A tyrosine on an exposed β-strand of avian dynein light chain stands at the centre of this binding site, where an 88-residue minibinder meets it with a strand, a loop and a helix. All structures and binding outcomes described here are computed predictions, and none comes from an assay.

Target sequence: MGDQKAVIKDTDMSEEMQQEAVDCAILALEKYNVEKEIAALIKREFEKKYSPTWHCIVGRKFGSYVSHETKHFIFFLVRGVNILLFKAG

Starting binder: MDEFTKPYSKRKDGALAIVYGEDQNGNFWVKFIGKSPNGPIYEDEPKPVKSREELLEALKEVLEKVKKYFPDDKEAIEALEKVIKKLQ

Structure prediction before any mutation:
Amino acid sequence: MGDQKAVIKDTDMSEEMQQEAVDCAILALEKYNVEKEIAALIKREFEKKYSPTWHCIVGRKFGSYVSHETKHFIFFLVRGVNILLFKAG
Amino acid sequence: MDEFTKPYSKRKDGALAIVYGEDQNGNFWVKFIGKSPNGPIYEDEPKPVKSREELLEALKEVLEKVKKYFPDDKEAIEALEKVIKKLQ
Repeated sequence: MGDQKAVIKDTDMSEEMQQEAVDCAILALEKYNVEKEIAALIKREFEKKYSPTWHCIVGRKFGSYVSHETKHFIFFLVRGVNILLFKAG
Repeated sequence: MDEFTKPYSKRKDGALAIVYGEDQNGNFWVKFIGKSPNGPIYEDEPKPVKSREELLEALKEVLEKVKKYFPDDKEAIEALEKVIKKLQ
């Protein structure tokens, strides 16, 4: 609705983990404006909390095919950028 | 040209990820991640390409890797073939 900060496009994460991904992305976007650096911060934070190995892609326009660990995938839009975050490995 | 983006995910243990797109400067890129059951996680730095034609060639190279190392993942092969056809 009008008060949501992110649009979740696809996920199998718990609601708690989804909120953590969104919060982490917002902090990364406040700190960096290079997509690679934003993705690196999100990857590092999730690896600290949920163990390696995570992959994160930040961009305006990309397509993907990913296989991932169950309950460890999210694709969402926040502040005009799409973010793909998933655990594989 | 501008309709090559579509996210797709498949819940399966073992990593295979193919990501392709356009950066904020209008350059294209391709990223391939592959992990065999007993192998290391493959490289992941996005490879920039300078044109749609180079993007097509990079995606075709990724398709050949998927066919060689993940031949049983028919959905991935079909999805990538559809993207390549759409970009042609």

That residue, target Tyr65, touches binder Tyr8, Asp73 and Ala76, while the binder's second strand pairs with the target backbone between Lys61 and Ser67. Each variant is made from the parent, the best design so far.

## Valine at position 7

The edit p.Pro7Val replaces a first-strand proline that has no lasting target contact. Introduce it and the prediction is essentially no shift in binding, so the parent stays. Valine generally suits a strand, but here it only grazes target Ser64 and Phe73, perhaps too lightly to matter.

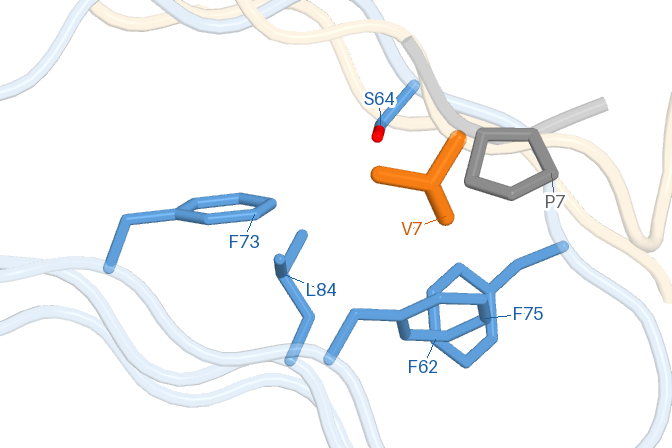
The edit p.Pro7Val, with the old side chain gray, the new one orange, and target Phe62, Ser64, Phe73, Phe75 and Leu84 blue. Here and below, any dashes link polar atoms that lie close in one sampled model; the text counts only contacts that most of the models share.

## Glutamine at position 20

In the second strand, p.Tyr20Gln removes a ring that rests on target Gly63 beside a backbone hydrogen bond. The predicted outcome is a less stable complex. No reliable pose emerges, but glycine leaves a flat surface that a ring plausibly covers better than a flexible amide.

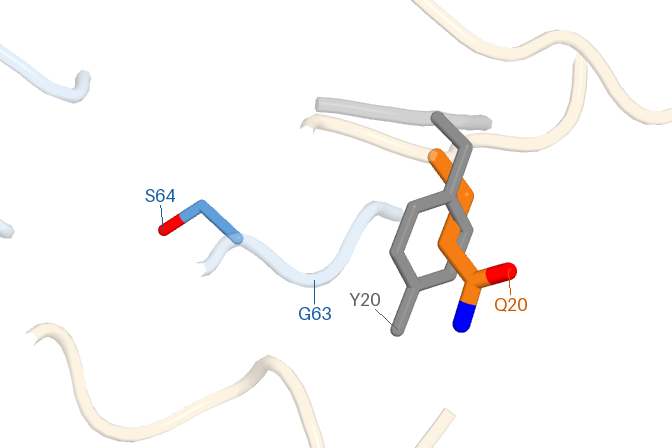
The edit p.Tyr20Gln beside target Gly63 and Ser64.

## Alanine at position 16

The edit p.Leu16Ala shortens a second-strand residue whose backbone hydrogen-bonds to target Ser67. The swap is expected to leave a weaker binder. Its placement is uncertain, and backbone bonds alone do not explain the loss, though leucine may support the strand better.

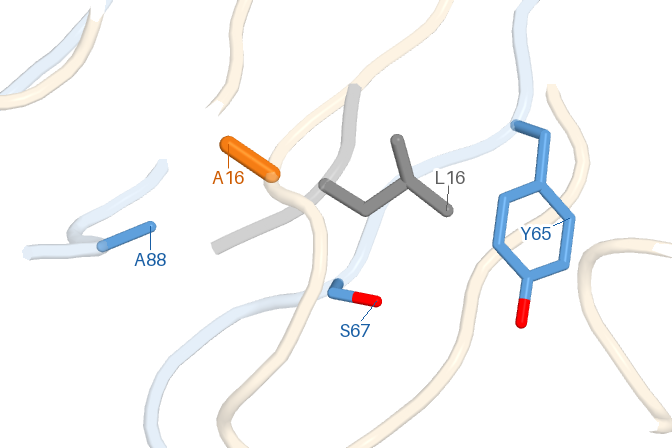
The edit p.Leu16Ala near target Tyr65, Ser67 and Ala88.

## Positions 6, 7 and 8

Here p.Lys6Arg, p.Pro7Val and p.Tyr8Arg alter the first strand. Of the old residues, only Tyr8 engages the target, lying against Tyr65 and pairing with the Val66 backbone. Given these edits, the model expects improved binding, and the variant becomes the parent.

Arg6 rests on target Phe75. Arg8 forms salt bridges with target Asp10 and Asp12, hydrogen-bonds to His68 and touches Phe73. Binder Val7 now pairs with target Ser64 and Val66, and binder Ser9 with target His68, suggesting a shift in strand register. Both pairing and charge complementarity may help. Valine alone changes little, and no single edit can take the credit.

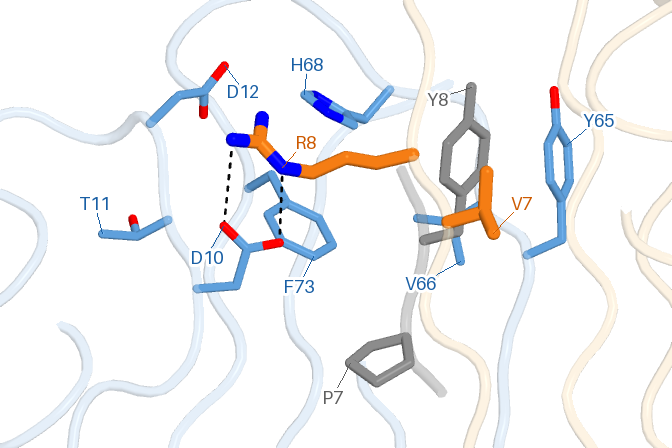
The edits p.Tyr8Arg and p.Pro7Val near target Asp10, Asp12, Tyr65, Val66, His68 and Phe73, with the old binder laid onto the new pose.

## Positions 11, 17 and 21

This variant combines p.Arg11Leu, p.Ala17Tyr and p.Gly21Asp. Loop residue Arg11 hydrogen-bonds to target Ser67; in the second strand, Ala17 nestles against target Val66 and Phe86, and Gly21 skims target Lys61 and Phe62. The variant is predicted to perform far worse than the parent. Without a dependable pose, crowding at the two small residues is only a plausible explanation.

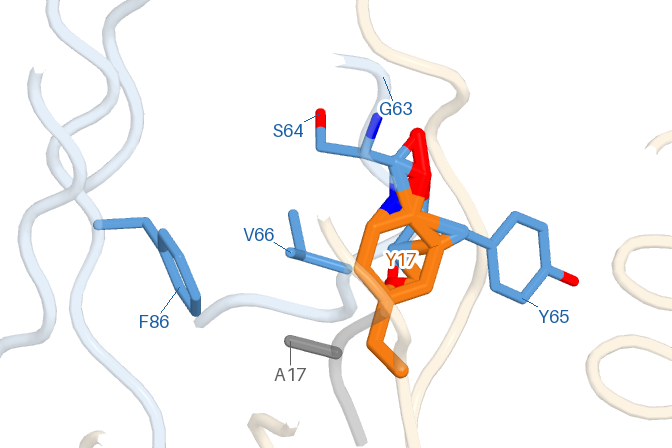
The edit p.Ala17Tyr near target Tyr65, Val66 and Phe86.

## Positions 13 and 46

The edits p.Asp13Lys, in a loop, and p.Pro46Glu, in the fourth strand, replace residues with no persistent target contact. Introduce both and predicted binding improves, so both are carried forward. Glu46 takes over the salt bridge to target Lys36 from binder Glu45, while Lys13 stays free. Binder Arg6 also gains a hydrogen bond to the target's Phe62 backbone. A better-placed acid may explain the gain, although neither edit is tested alone.

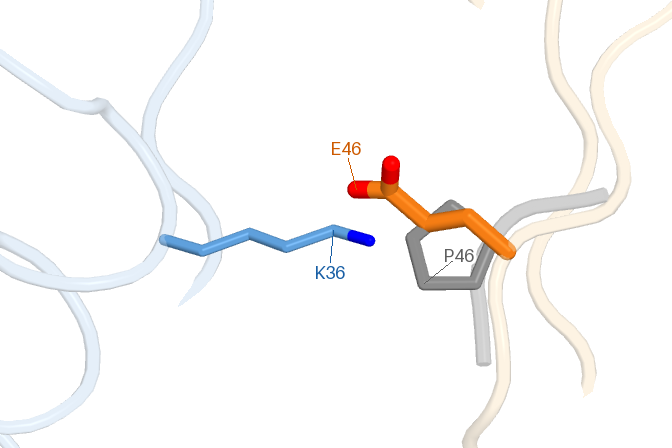
The edit p.Pro46Glu beside target Lys36.

## Positions 1, 19 and 46

Next come p.Met1Gln, p.Val19Arg and p.Glu46Trp. Met1 is free, second-strand Val19 sits against target Ile57, Phe62 and Ser64, and Glu46 pairs with target Lys36. The computed outcome is a greatly destabilized complex. The pose is unresolved, but a charge in a hydrophobic patch and the removal of a salt bridge are both likely costs.

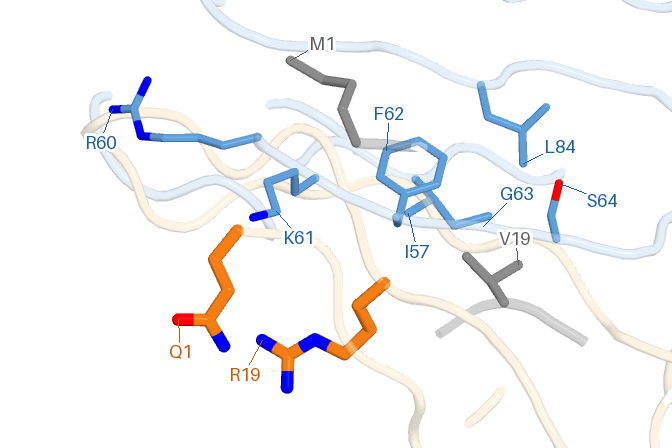
The edits p.Val19Arg and p.Met1Gln, laid onto the parent's pose, with target Ile57, Lys61, Phe62 and Ser64.

## Positions 6, 12 and 24

The edit p.Arg6Phe accompanies the loop edits p.Lys12Ile and p.Gln24Val. Arg6 contacts target Phe62, Gly63 and Phe75, Lys12 has no regular partner, and Gln24 brushes target Arg60. These swaps are predicted to leave a much weaker binder. Phe6 moves to target Tyr65, Ile12 meets target Ser67 and His68, and Val24 makes only glancing contacts. Binder Ser9 and Arg11 lose their backbone bonds to target His68, suggesting a displaced first strand.

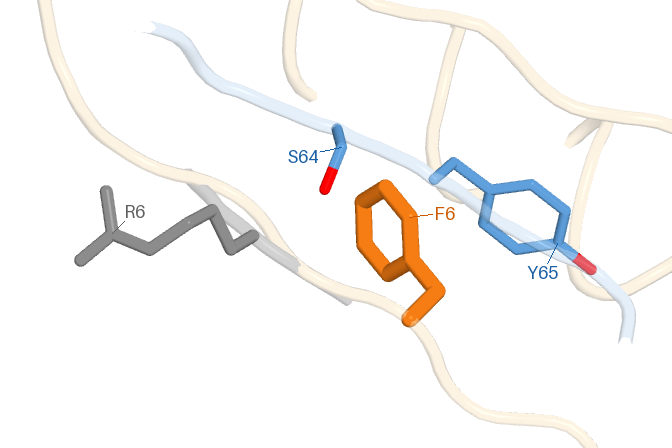
The edit p.Arg6Phe near target Ser64 and Tyr65, with the old binder laid onto the new pose.

## Positions 1, 15 and 33

The edits p.Met1Tyr, p.Ala15Val and p.Ile33Lys change the free terminus and two strand residues that touch target Ala88 and His55, respectively. Given all three, the model expects sharply diminished binding. Tyr1 reaches target Lys61 and Lys33 still meets His55, but Val15 loses the Ala88 contact. Binder Arg6 also releases target Phe62 and Gly63. Extra bulk at position 15 may disturb the fit, though its share is unknown.

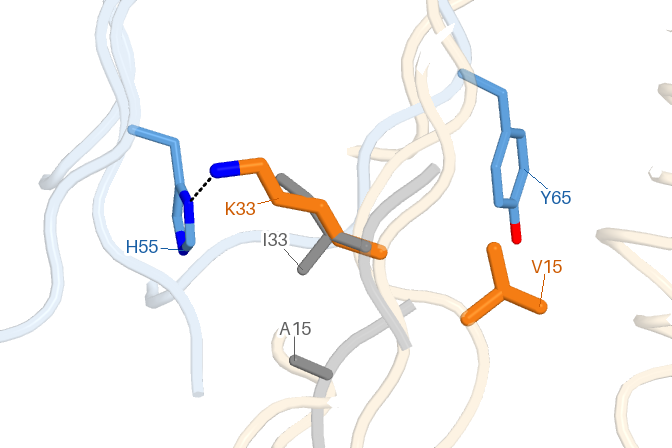
The edits p.Ala15Val and p.Ile33Lys with target His55 and Tyr65, the old binder laid onto the new pose.

## Positions 20, 36 and 46

Here p.Tyr20Leu, p.Ser36Asp and p.Glu46Arg replace the ring over target Gly63, an unengaged loop serine and the partner of target Lys36. The variant performs worse than the parent in the prediction. Leu20 keeps the backbone bond but no longer covers Gly63, and neither Asp36 nor Arg46 holds the target. Lost packing and the reversed charge probably both contribute.

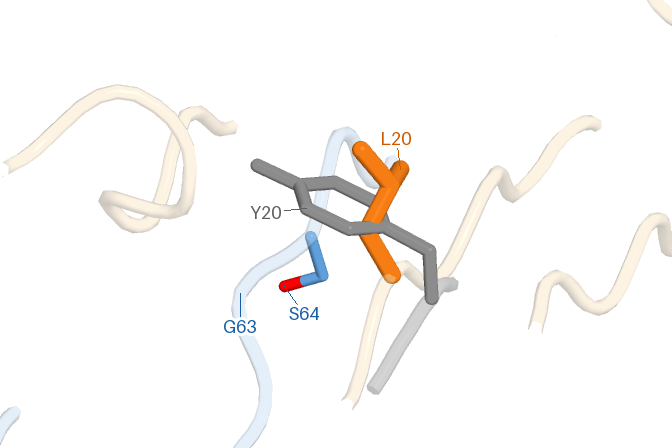
The edit p.Tyr20Leu beside target Gly63 and Ser64.

## Positions 4 and 21

The edits p.Phe4Gln and p.Gly21Ala affect one patch: loop residue Phe4 lies across target Lys61, Phe62 and Gly63, with Gly21 at its edge. Introduce them and the result is a steep decline in predicted binding. Gln4 keeps only faint contact, Ala21 presses on target Phe62, and binder Thr5 loses its backbone bond to target Ser64. The Phe4 ring may help anchor the first strand.

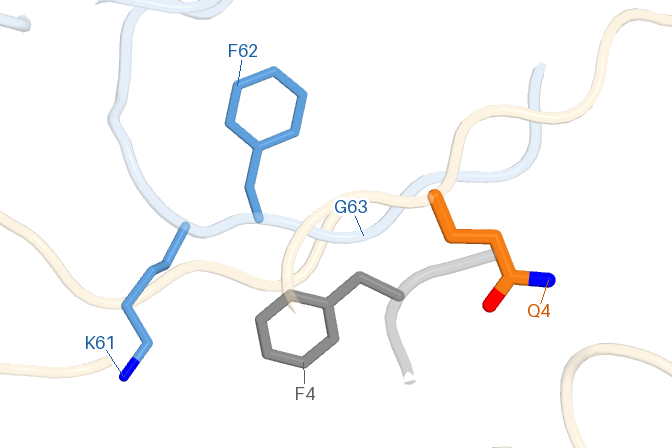
The edit p.Phe4Gln beside target Lys61, Phe62 and Gly63.

## Positions 6, 12 and 24 again

This variant carries p.Arg6Met, p.Lys12Thr and p.Gln24Glu. Arg6 lies on target Gly63 and Phe75, near the like charge of target Lys9, while the two loop residues make little or no contact. The modelled outcome is a destabilized complex. Yet Met6 fits against target Phe62, Ser64, Phe75 and Leu84, Thr12 grazes target Ser67, and Glu24 forms a salt bridge with target Arg60. These contacts do not explain the decline.

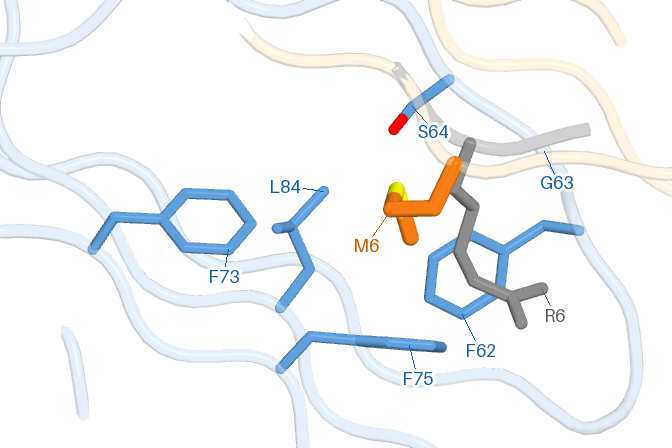
The edit p.Arg6Met among target Phe62, Ser64, Phe75 and Leu84.

## Methionine at position 12

The edit p.Lys12Met changes a loop residue with no settled target partner. Swapping it in is expected to leave a far weaker binder. Met12 scarcely reaches target Glu69, while binder Arg6 trades target Phe62, Gly63 and Phe75 for Asp10 and Phe73. The effect seems indirect, and losing Lys12 may also contribute in both earlier variants that replace it.

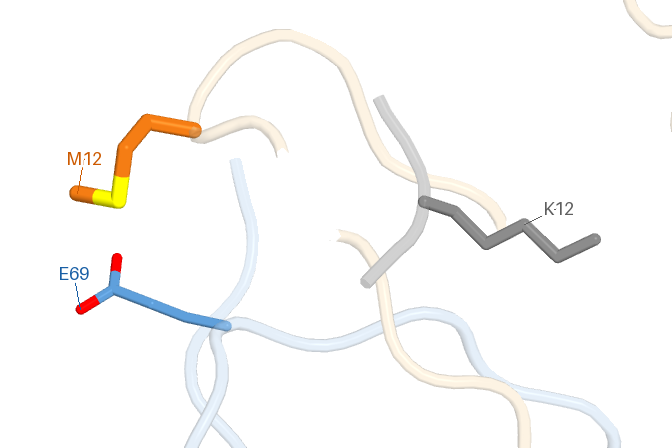
The edit p.Lys12Met near target Glu69, with the old binder laid onto the new pose.

## Asparagine at position 21

The edit p.Gly21Asn adds a side chain where the second strand skims target Lys61 and Phe62. Given this edit, the model expects greatly diminished binding. Asn21 leans on target Phe62, binder Phe4 loses that contact, and binder Val19 leaves target Ser64. Glycine probably leaves room for its neighbours, consistent with the declines in the aspartate and alanine variants.

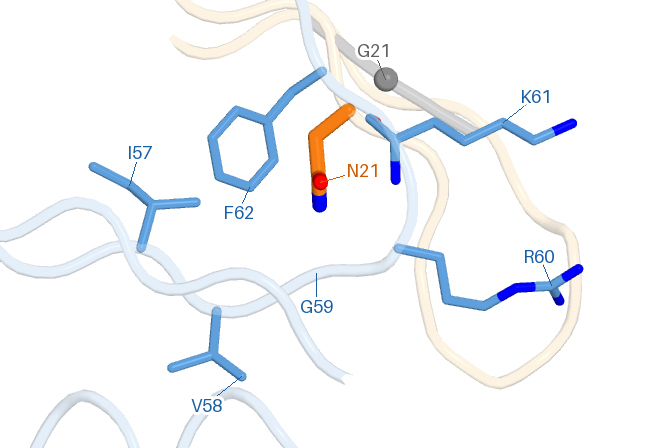
The edit p.Gly21Asn near target Ile57, Lys61 and Phe62.

## Positions 19 and 20

Together, p.Val19Thr and p.Tyr20Pro alter the residues covering target Ile57, Phe62, Gly63 and Ser64. The variant is computed to perform far worse than the parent. Thr19 retains only Ser64. Pro20 still touches Gly63 and keeps a backbone bond, although proline can only accept one. Lost hydrophobic contact and a strained strand are both plausible causes.

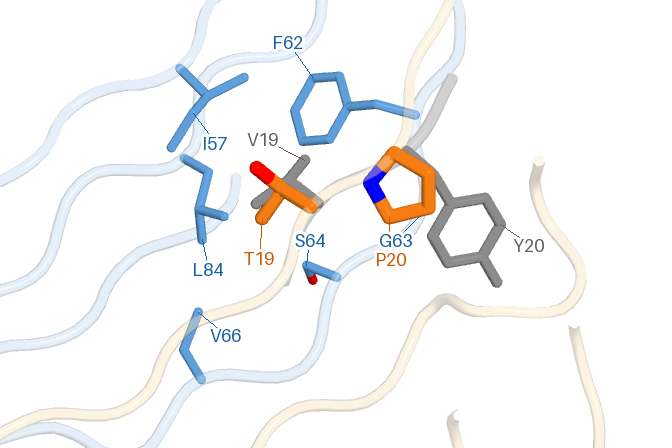
The edits p.Val19Thr and p.Tyr20Pro against target Ile57, Phe62, Gly63 and Ser64.

## Positions 5 and 33

The edits p.Thr5Val and p.Ile33Met change a first-strand backbone partner of target Ser64 and the third-strand residue on target His55. Introduce them and predicted binding falls sharply. Val5 preserves the backbone bond, while Met33 only brushes target His55 and Ile57. Looser packing may contribute, but hardly explains so large a loss.

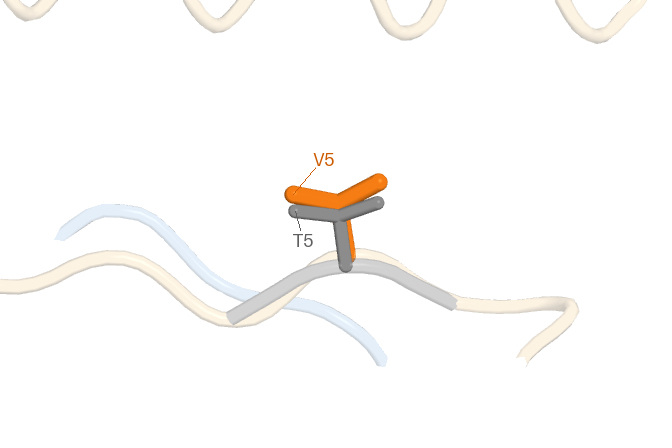
The edit p.Thr5Val, with no target residue close enough to draw.

## Lysine at position 48

In the fourth strand, p.Pro48Lys replaces a residue without sustained target contact. The predicted outcome is a more stable complex, and this variant becomes the parent. Lys48 does not engage the target either, so contacts offer no explanation. Removing proline may favor the binder's own sheet.

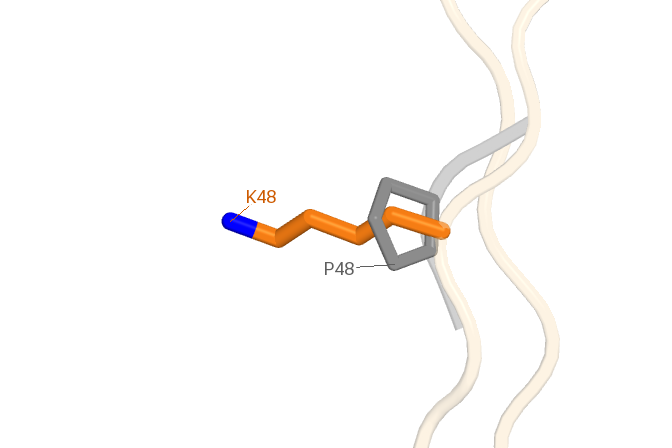
The edit p.Pro48Lys, with no target residue near enough to show.

## Positions 17, 19 and 20

The edits p.Ala17Pro, p.Val19Ile and p.Tyr20Gly change second-strand residues whose target partners include Phe86, Phe62 and Gly63, respectively. The swaps are predicted to leave a much weaker binder. No trustworthy pose results; proline and glycine both tend to weaken strands and may undermine the pairing.

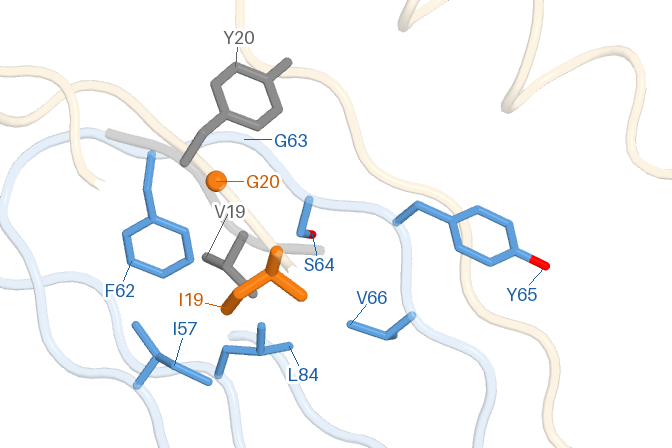
The edits p.Val19Ile and p.Tyr20Gly, laid onto the parent's pose, near target Ile57, Phe62, Gly63 and Ser64.

## The resulting design

The best design carries p.Lys6Arg, p.Pro7Val, p.Tyr8Arg, p.Asp13Lys, p.Pro46Glu and p.Pro48Lys. It is predicted to bind far better than the start, with a confidently modelled interface.

Final binder: MDEFTRVRSKRKKGALAIVYGEDQNGNFWVKFIGKSPNGPIYEDEEKKVKSREELLEALKEVLEKVKKYFPDDKEAIEALEKVIKKLQ

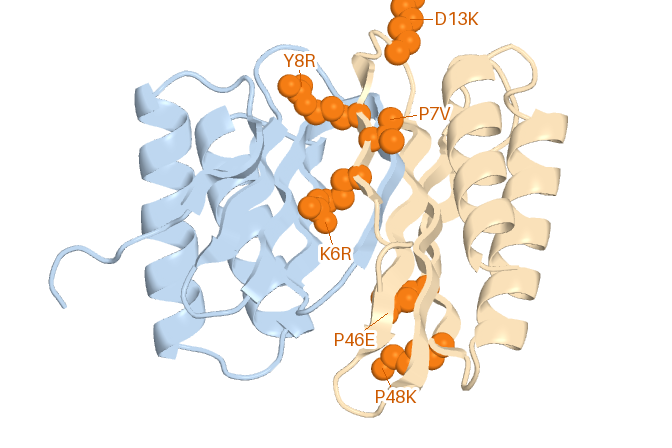
The final complex, with the target pale blue, the binder pale orange and side chains that differ from the start as orange spheres.

The predictions favor two binder strands that hydrogen-bond along the target backbone from Lys61 to His68. On the first, they favor valine at position 7 against target Tyr65, arginine at 8 for target Asp10 and Asp12, and arginine at 6 over target Phe75, with the Phe4 ring just upstream. On the second, they favor small residues at 15 and 17, valine at 19 for target Ile57 and Phe62, a ring at 20 over target Gly63, and glycine at 21. Isoleucine at 33 suits target His55, and an acid at 46 suits target Lys36. Many of these preferences rest on combined edits.

Single edits argue for lysine over proline at 48, and for keeping binder Lys12, Leu16, Tyr20 and Gly21. The predictions also disfavor polar residues at 19, strand breakers in the second strand, and new contacts that come at the expense of backbone pairing.